Client: This site mixes charged side chains, especially arginines, with exposed leucines on a mostly helical surface. How does a binder accommodate both? The target is a bacterial PadR N-terminal domain-containing transcription regulator, and the binder is a nanobody.

Target sequence: MTQSQLDKIRLELRRGVLVLAVLASLKEAHYGYSLRKQLNDNGIEIDEGTLYPLIRRLAEQGLLDSEWQQGEGRERRYYQLSASGHSLLGQLTDEWQQLNGALSNLLGVKPEETA

Starting nanobody: QVQLVESGGGLVQAGGTLKLSCAASGSISDNAEMAWYRQAPGKQRELVASIFLEIFIKYADSVKGRFTISKDNAENTLYLRMNSLKPEDTAVYYCKATFESEGYSIDYWGQGTQVTVSS

Consultant: Covering leucines calls for nonpolar surface, while covering charges is costly without polar partners. All structures and outcomes here are computed, not measured in an experiment. Numbering runs sequentially along each chain, without an antibody scheme. Replacements are always in the nanobody, and each round is compared with the parent, the best design so far.

Client: What does A32H/E102S do?

Consultant: The prediction is essentially unchanged, so the parent stays. In CDR1, A32 grazes target G49, while histidine finds no lasting contact. In CDR3, serine rests against target Y52 as glutamate does, suggesting that this contact needs no acid.

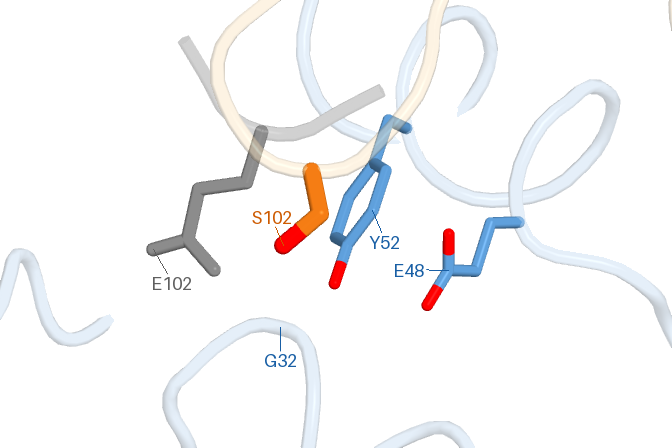
E102S is shown near target G32, E48 and Y52, with the old side chain gray, the new one orange and target residues blue. Throughout, dashed lines are the polar contacts of just the one model drawn; the text counts only contacts that most of the models share.

Client: And F99Y/S101T, both in CDR3?

Consultant: That is a predicted gain, and both carry forward. Tyrosine settles against target G49, which phenylalanine only brushes; glycine's lack of a side chain may let a ring lie close. Threonine keeps serine's contact with target E48 but drops its hydrogen bond. Neither replacement can be credited alone.

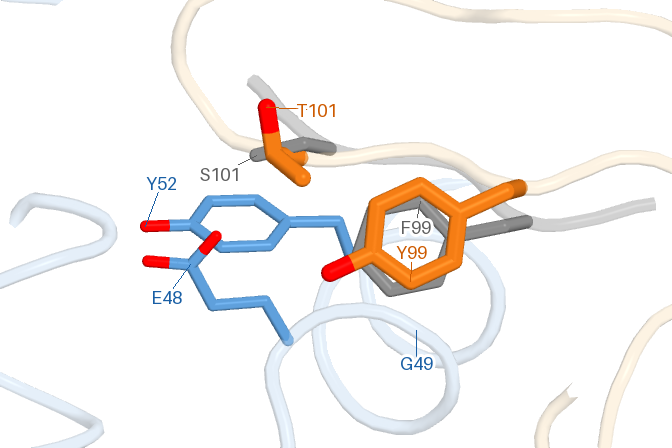
F99Y and S101T are shown with target E48, G49 and Y52.

Client: How about S50D/I55T/Y99Q?

Consultant: A predicted loss, and the parent stands. In CDR2, D50 adds a salt bridge to target R57 where serine has no steady partner, but T55 gives up isoleucine's faint touch on target V19. Q99 loses the ring's contact with target G49, and binder E54 ends up near the like charge of target E12. These costs may outweigh the new bridge.

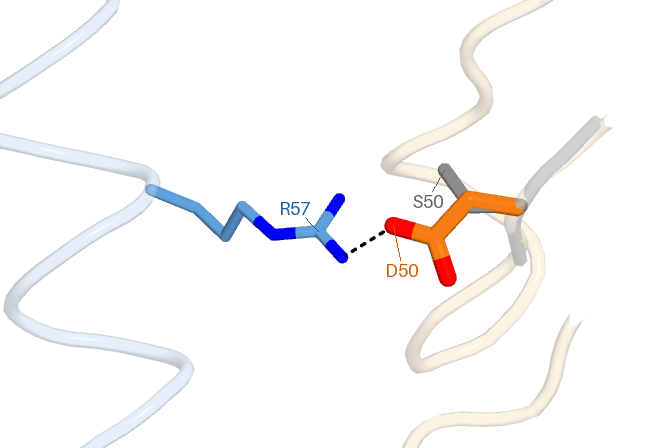
S50D is shown with target R57.

Client: What comes of F52Y/E100L?

Consultant: The predicted loss is large, with no reliable binding arrangement. The parent's F52 lies against target P53, L54 and R57, where an added hydroxyl may fit poorly. Leucine also cannot reproduce E100's salt bridge to target R56. Either could be responsible.

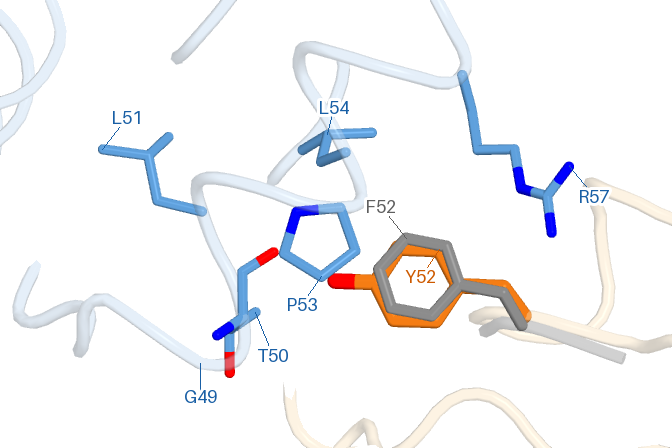
F52Y is shown among target G49, T50, L51, P53, L54 and R57.

Client: And E33Y/S50G/F52H?

Consultant: This brings a predicted loss, and the nanobody's placement is uncertain. Tyrosine removes the charge that pairs E33, in CDR1, with target R57, while histidine offers the patch around target L54 a smaller, more polar ring. S50 has no steady contact to lose, though glycine could loosen the backbone.

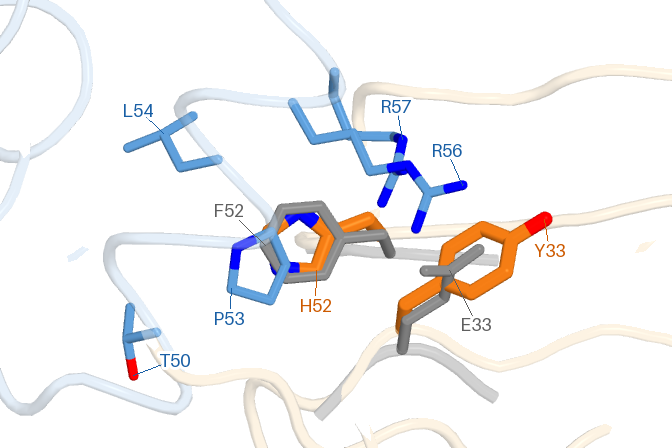
E33Y and F52H are shown with target T50, P53, L54, R56 and R57.

Client: What about N31W/T101I?

Consultant: They give a large predicted loss and no trustworthy complex. Binder N31 sits against target R15 and T50, hydrogen bonding to the arginine, and tryptophan may be too bulky there. Isoleucine meanwhile removes the hydroxyl beside target E48.

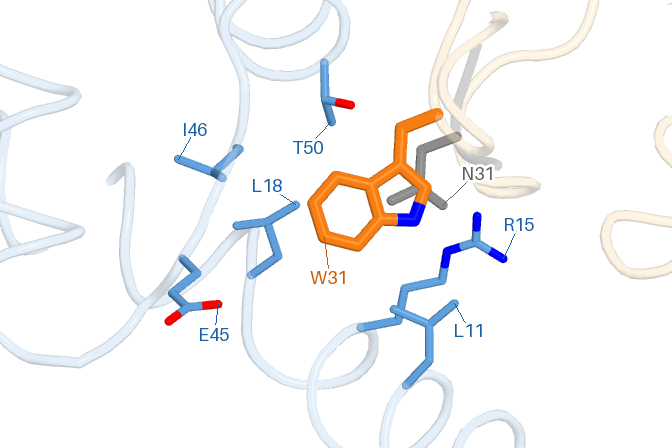
N31W is shown with target L11, R15, L18, E45, I46 and T50.

Client: How does F52L/F56I/T101K fare?

Consultant: It comes out as a large predicted loss, without a dependable pose. The two CDR2 rings together cover target P53, L54, R57, L58 and Q61, and smaller branched side chains may cover them less well. Lysine could in principle pair with target E48, but its own effect is hidden.

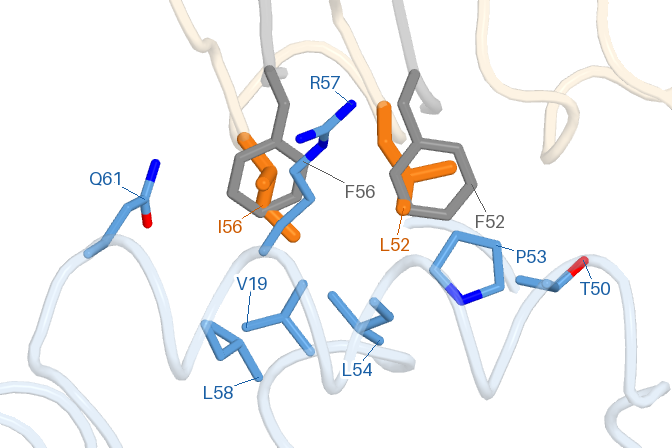
F52L and F56I are shown with target V19, T50, P53, L54, R57, L58 and Q61.

Client: And F56W/E102R?

Consultant: A predicted gain makes this the new parent. Tryptophan keeps phenylalanine's contacts with target L54, R57, L58 and Q61 and adds a hydrogen bond to Q61. Arginine still leans on target Y52, trading glutamate's hydrogen bond there for a salt bridge to target E48, to which binder T101 now hydrogen bonds as well. Both replacements look chemically suitable, but their contributions cannot be separated.

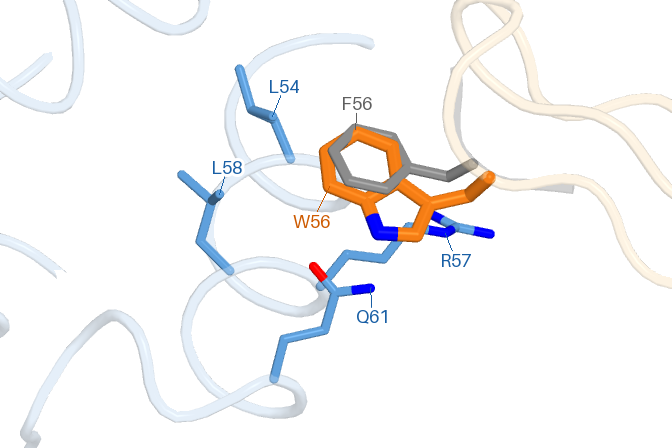
F56W is shown with target L54, R57, L58 and Q61.

Client: What happens with D30S/F52V?

Consultant: There is a large predicted loss, and no clear pose emerges. In CDR1, D30 pairs with target K8 and touches target L11; serine lacks the charge for that pairing. Valine probably spans much less of target P53, L54 and R57 than the F52 ring does.

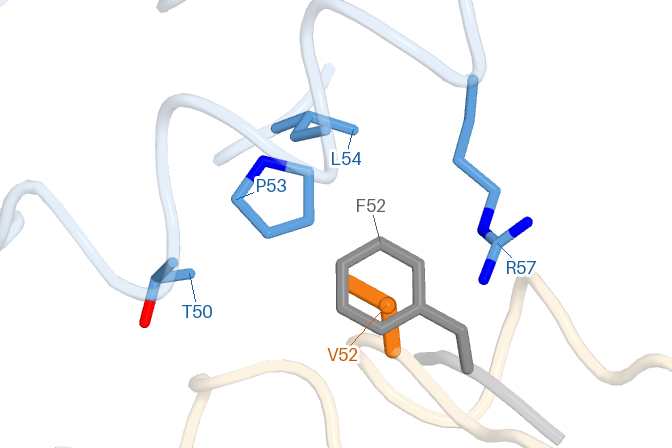
F52V is shown with target T50, P53, L54 and R57.

Client: And E100P on its own?

Consultant: That alone causes a large predicted loss and leaves the pose unresolved. Glutamate lies against target P53 and R56, forming a salt bridge with the latter. Proline removes the charge and constrains the CDR3 backbone, so either chemistry or loop shape could explain it.

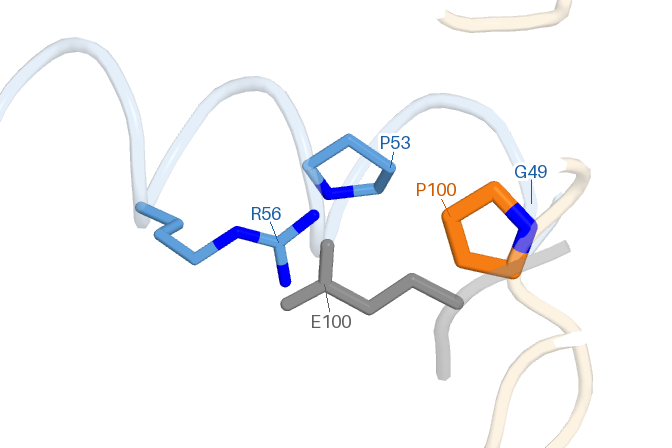
E100P is shown with target G49, P53 and R56.

Client: What of E54Y/W56K/R102Y?

Consultant: The outcome is a large predicted loss, with no credible arrangement of the chains. The tyrosines remove the charges that link binder E54 to target R15 and binder R102 to target E48. Lysine puts a positive charge where W56 covers two leucines beside target R57, plausibly a poor match.

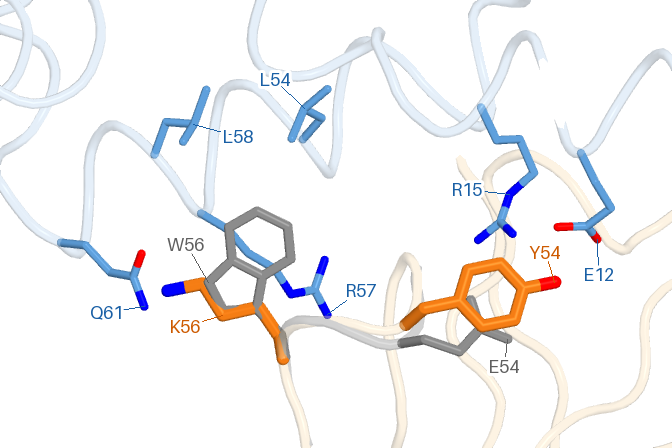
E54Y and W56K are laid onto the parent's pose, with target E12, R15, L54, R57, L58 and Q61.

Client: And E33D/L53P?

Consultant: A large predicted loss follows, with the placement in doubt. Aspartate shortens the acid that reaches target R57. Binder L53 only skims target R15, T50 and L54, but proline could distort CDR2 right beside the F52 ring.

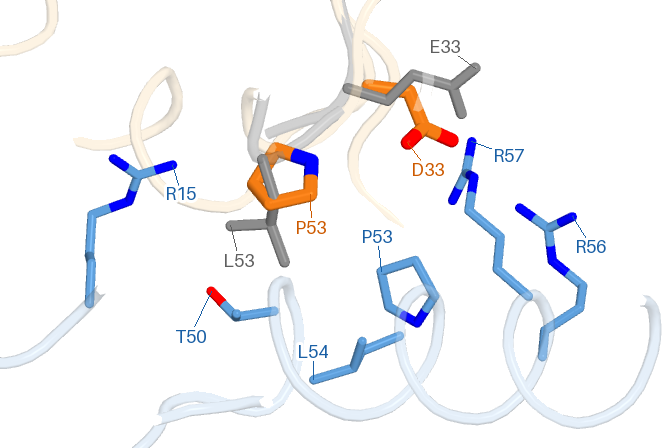
E33D and L53P are laid onto the parent's pose, with target R15, T50, P53, L54, R56 and R57.

Client: What does G103S do?

Consultant: It yields a predicted gain and joins the parent. Neither residue has a steady target contact. Binder E100 picks up target Y52 and leaves P53, while binder N31 and T101 lose hydrogen bonds to target T50 and E48, respectively. The contacts do not explain the gain; serine may restrain CDR3.

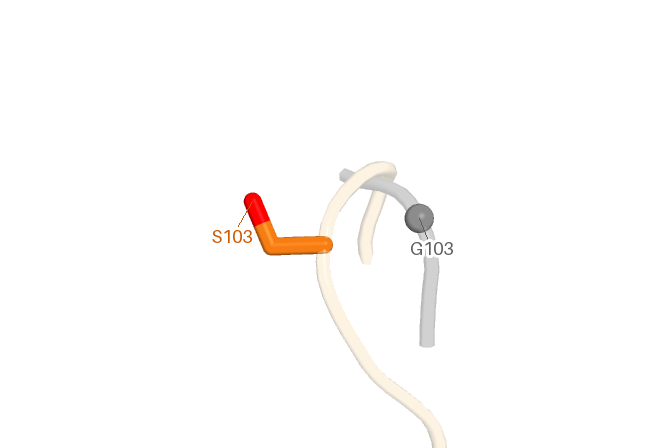
G103S is shown with no target residue close enough to draw.

Client: How about N31D/A32I/S105K?

Consultant: Together they make a predicted gain, and all three are kept. Aspartate turns N31's hydrogen bond with target R15 into a salt bridge and adds a backbone hydrogen bond to target T50, although binder E54 loses its own bridge to R15. I32 just reaches target G49, unlike alanine, and position 105 stays out of contact. Binder S29 and Y99 now rest on target D47, and F52 on target T50, so the benefit may be spread out.

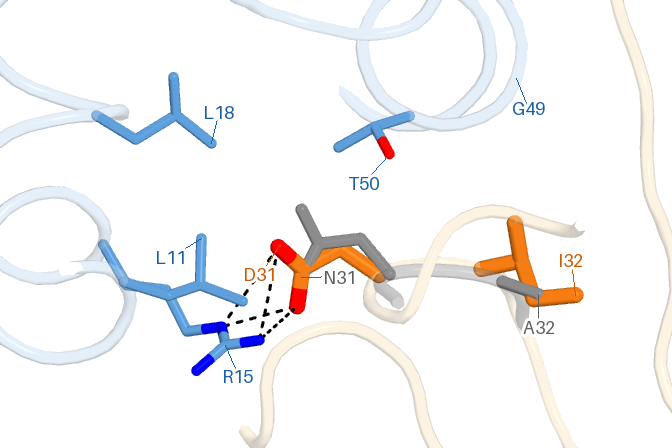
N31D and A32I are shown with target L11, R15, L18, G49 and T50.

Client: And F52D/T101K?

Consultant: The pair produces a large predicted loss and no convincing complex. Aspartate replaces the ring covering target T50, P53, L54 and R57, and burying a charge there is probably costly despite the nearby arginine. Lysine also replaces the compact threonine against target E48.

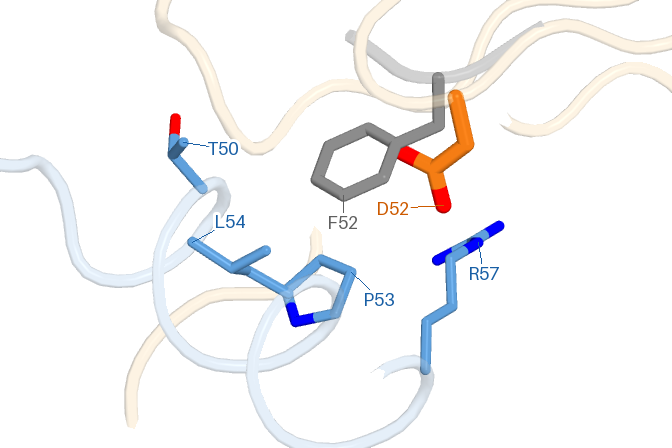
F52D is laid onto the parent's pose, with target T50, P53, L54 and R57.

Client: What about E33R alone?

Consultant: Its predicted loss is large, and no pose can be trusted. The salt bridge to target R57 cannot survive the charge reversal, and the new arginine would face both R56 and R57 of the target. Repulsion is a likely cause.

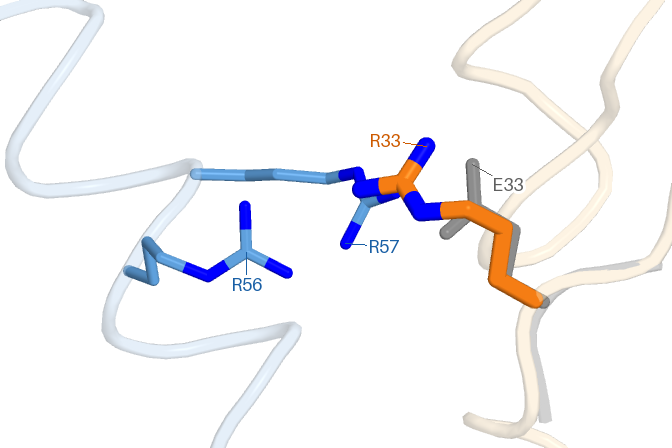
E33R is laid onto the parent's pose, with target R56 and R57.

Client: And E100W/T101Y?

Consultant: That means a large predicted loss, with the binding mode unsettled. Tryptophan cannot keep E100's salt bridge to target R56, and two big rings may crowd the space beside target Y52 and E48.

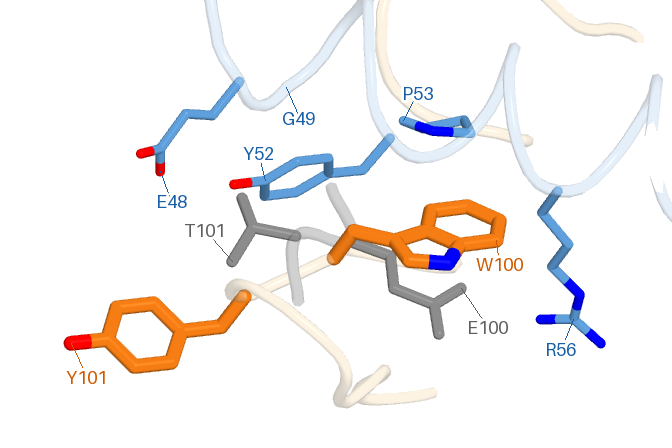
E100W and T101Y are shown with target E48, G49, Y52, P53 and R56.

Client: What does the reversal D31N do?

Consultant: It makes no appreciable predicted difference, so D31 stays. Asparagine keeps the contacts with target T50 and hydrogen bonds to target R15, while binder E54 resumes its salt bridge to that arginine. This suggests that the charge at 31 is not the main source of the earlier gain.

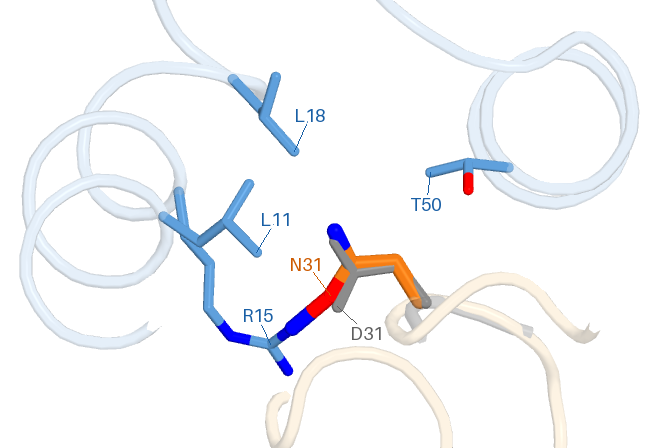
D31N is shown with target L11, R15, L18 and T50.

Client: And E33D by itself?

Consultant: A predicted loss, so glutamate remains. Aspartate pairs with both R56 and R57 of the target, where glutamate pairs only with R57, and binder E54 regains target R15. However, binder D30 loses target L11, and framework N73 no longer rests on target R15. The shorter acid may shift the nanobody, so extra salt bridges need not mean a better fit.

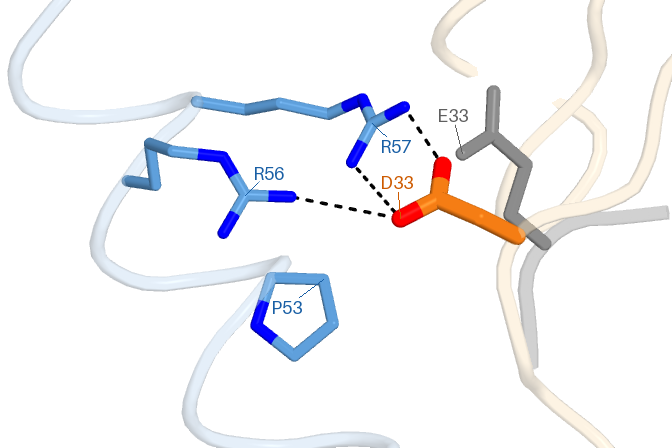
E33D is shown with target P53, R56 and R57.

Client: Which design comes out best overall?

Consultant: The one carrying N31D/A32I/F56W/F99Y/S101T/E102R/G103S/S105K, a large predicted gain over the start with a confidently modelled interface.

Final nanobody: QVQLVESGGGLVQAGGTLKLSCAASGSISDDIEMAWYRQAPGKQRELVASIFLEIWIKYADSVKGRFTISKDNAENTLYLRMNSLKPEDTAVYYCKATYETRSYKIDYWGQGTQVTVSS

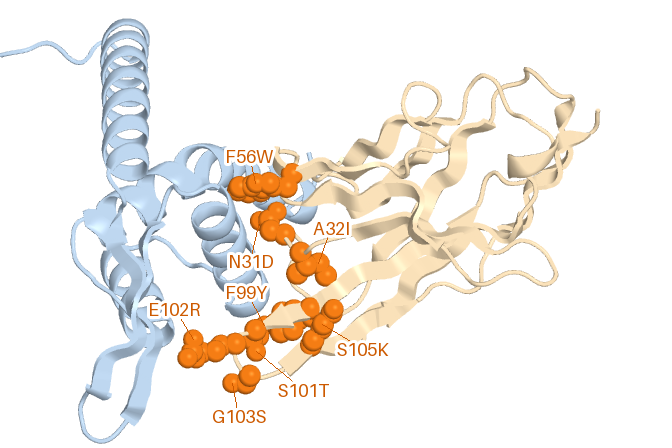
The whole final complex is shown with the target pale blue, the binder pale orange and side chains that differ from the start as orange spheres.

Client: So what does this target want from a binder?

Consultant: The predictions favor aromatic cover over the patch around target L54: phenylalanine at binder 52, and tryptophan at 56, which also hydrogen bonds to target Q61. Every variant lacking F52 shows a predicted loss, though each carries other replacements too. Beside those rings, they favor glutamates at 33 and 100, paired with target R57 and R56.

Around the edge, they favor aspartate or asparagine at 31 against target R15 and T50, tyrosine at 99 over target D47 and G49, and a small hydroxyl side chain at 101 beside target E48. Position 102, against target Y52, appears more tolerant, and serine is preferred to glycine at 103 without touching the target.

The clearest things to avoid are reversing or shortening the acid at 33 and putting proline at 100. Evidence from combined replacements also argues against smaller or more polar residues at 52 and 56, and against bulky ones at 31, 100 and 101.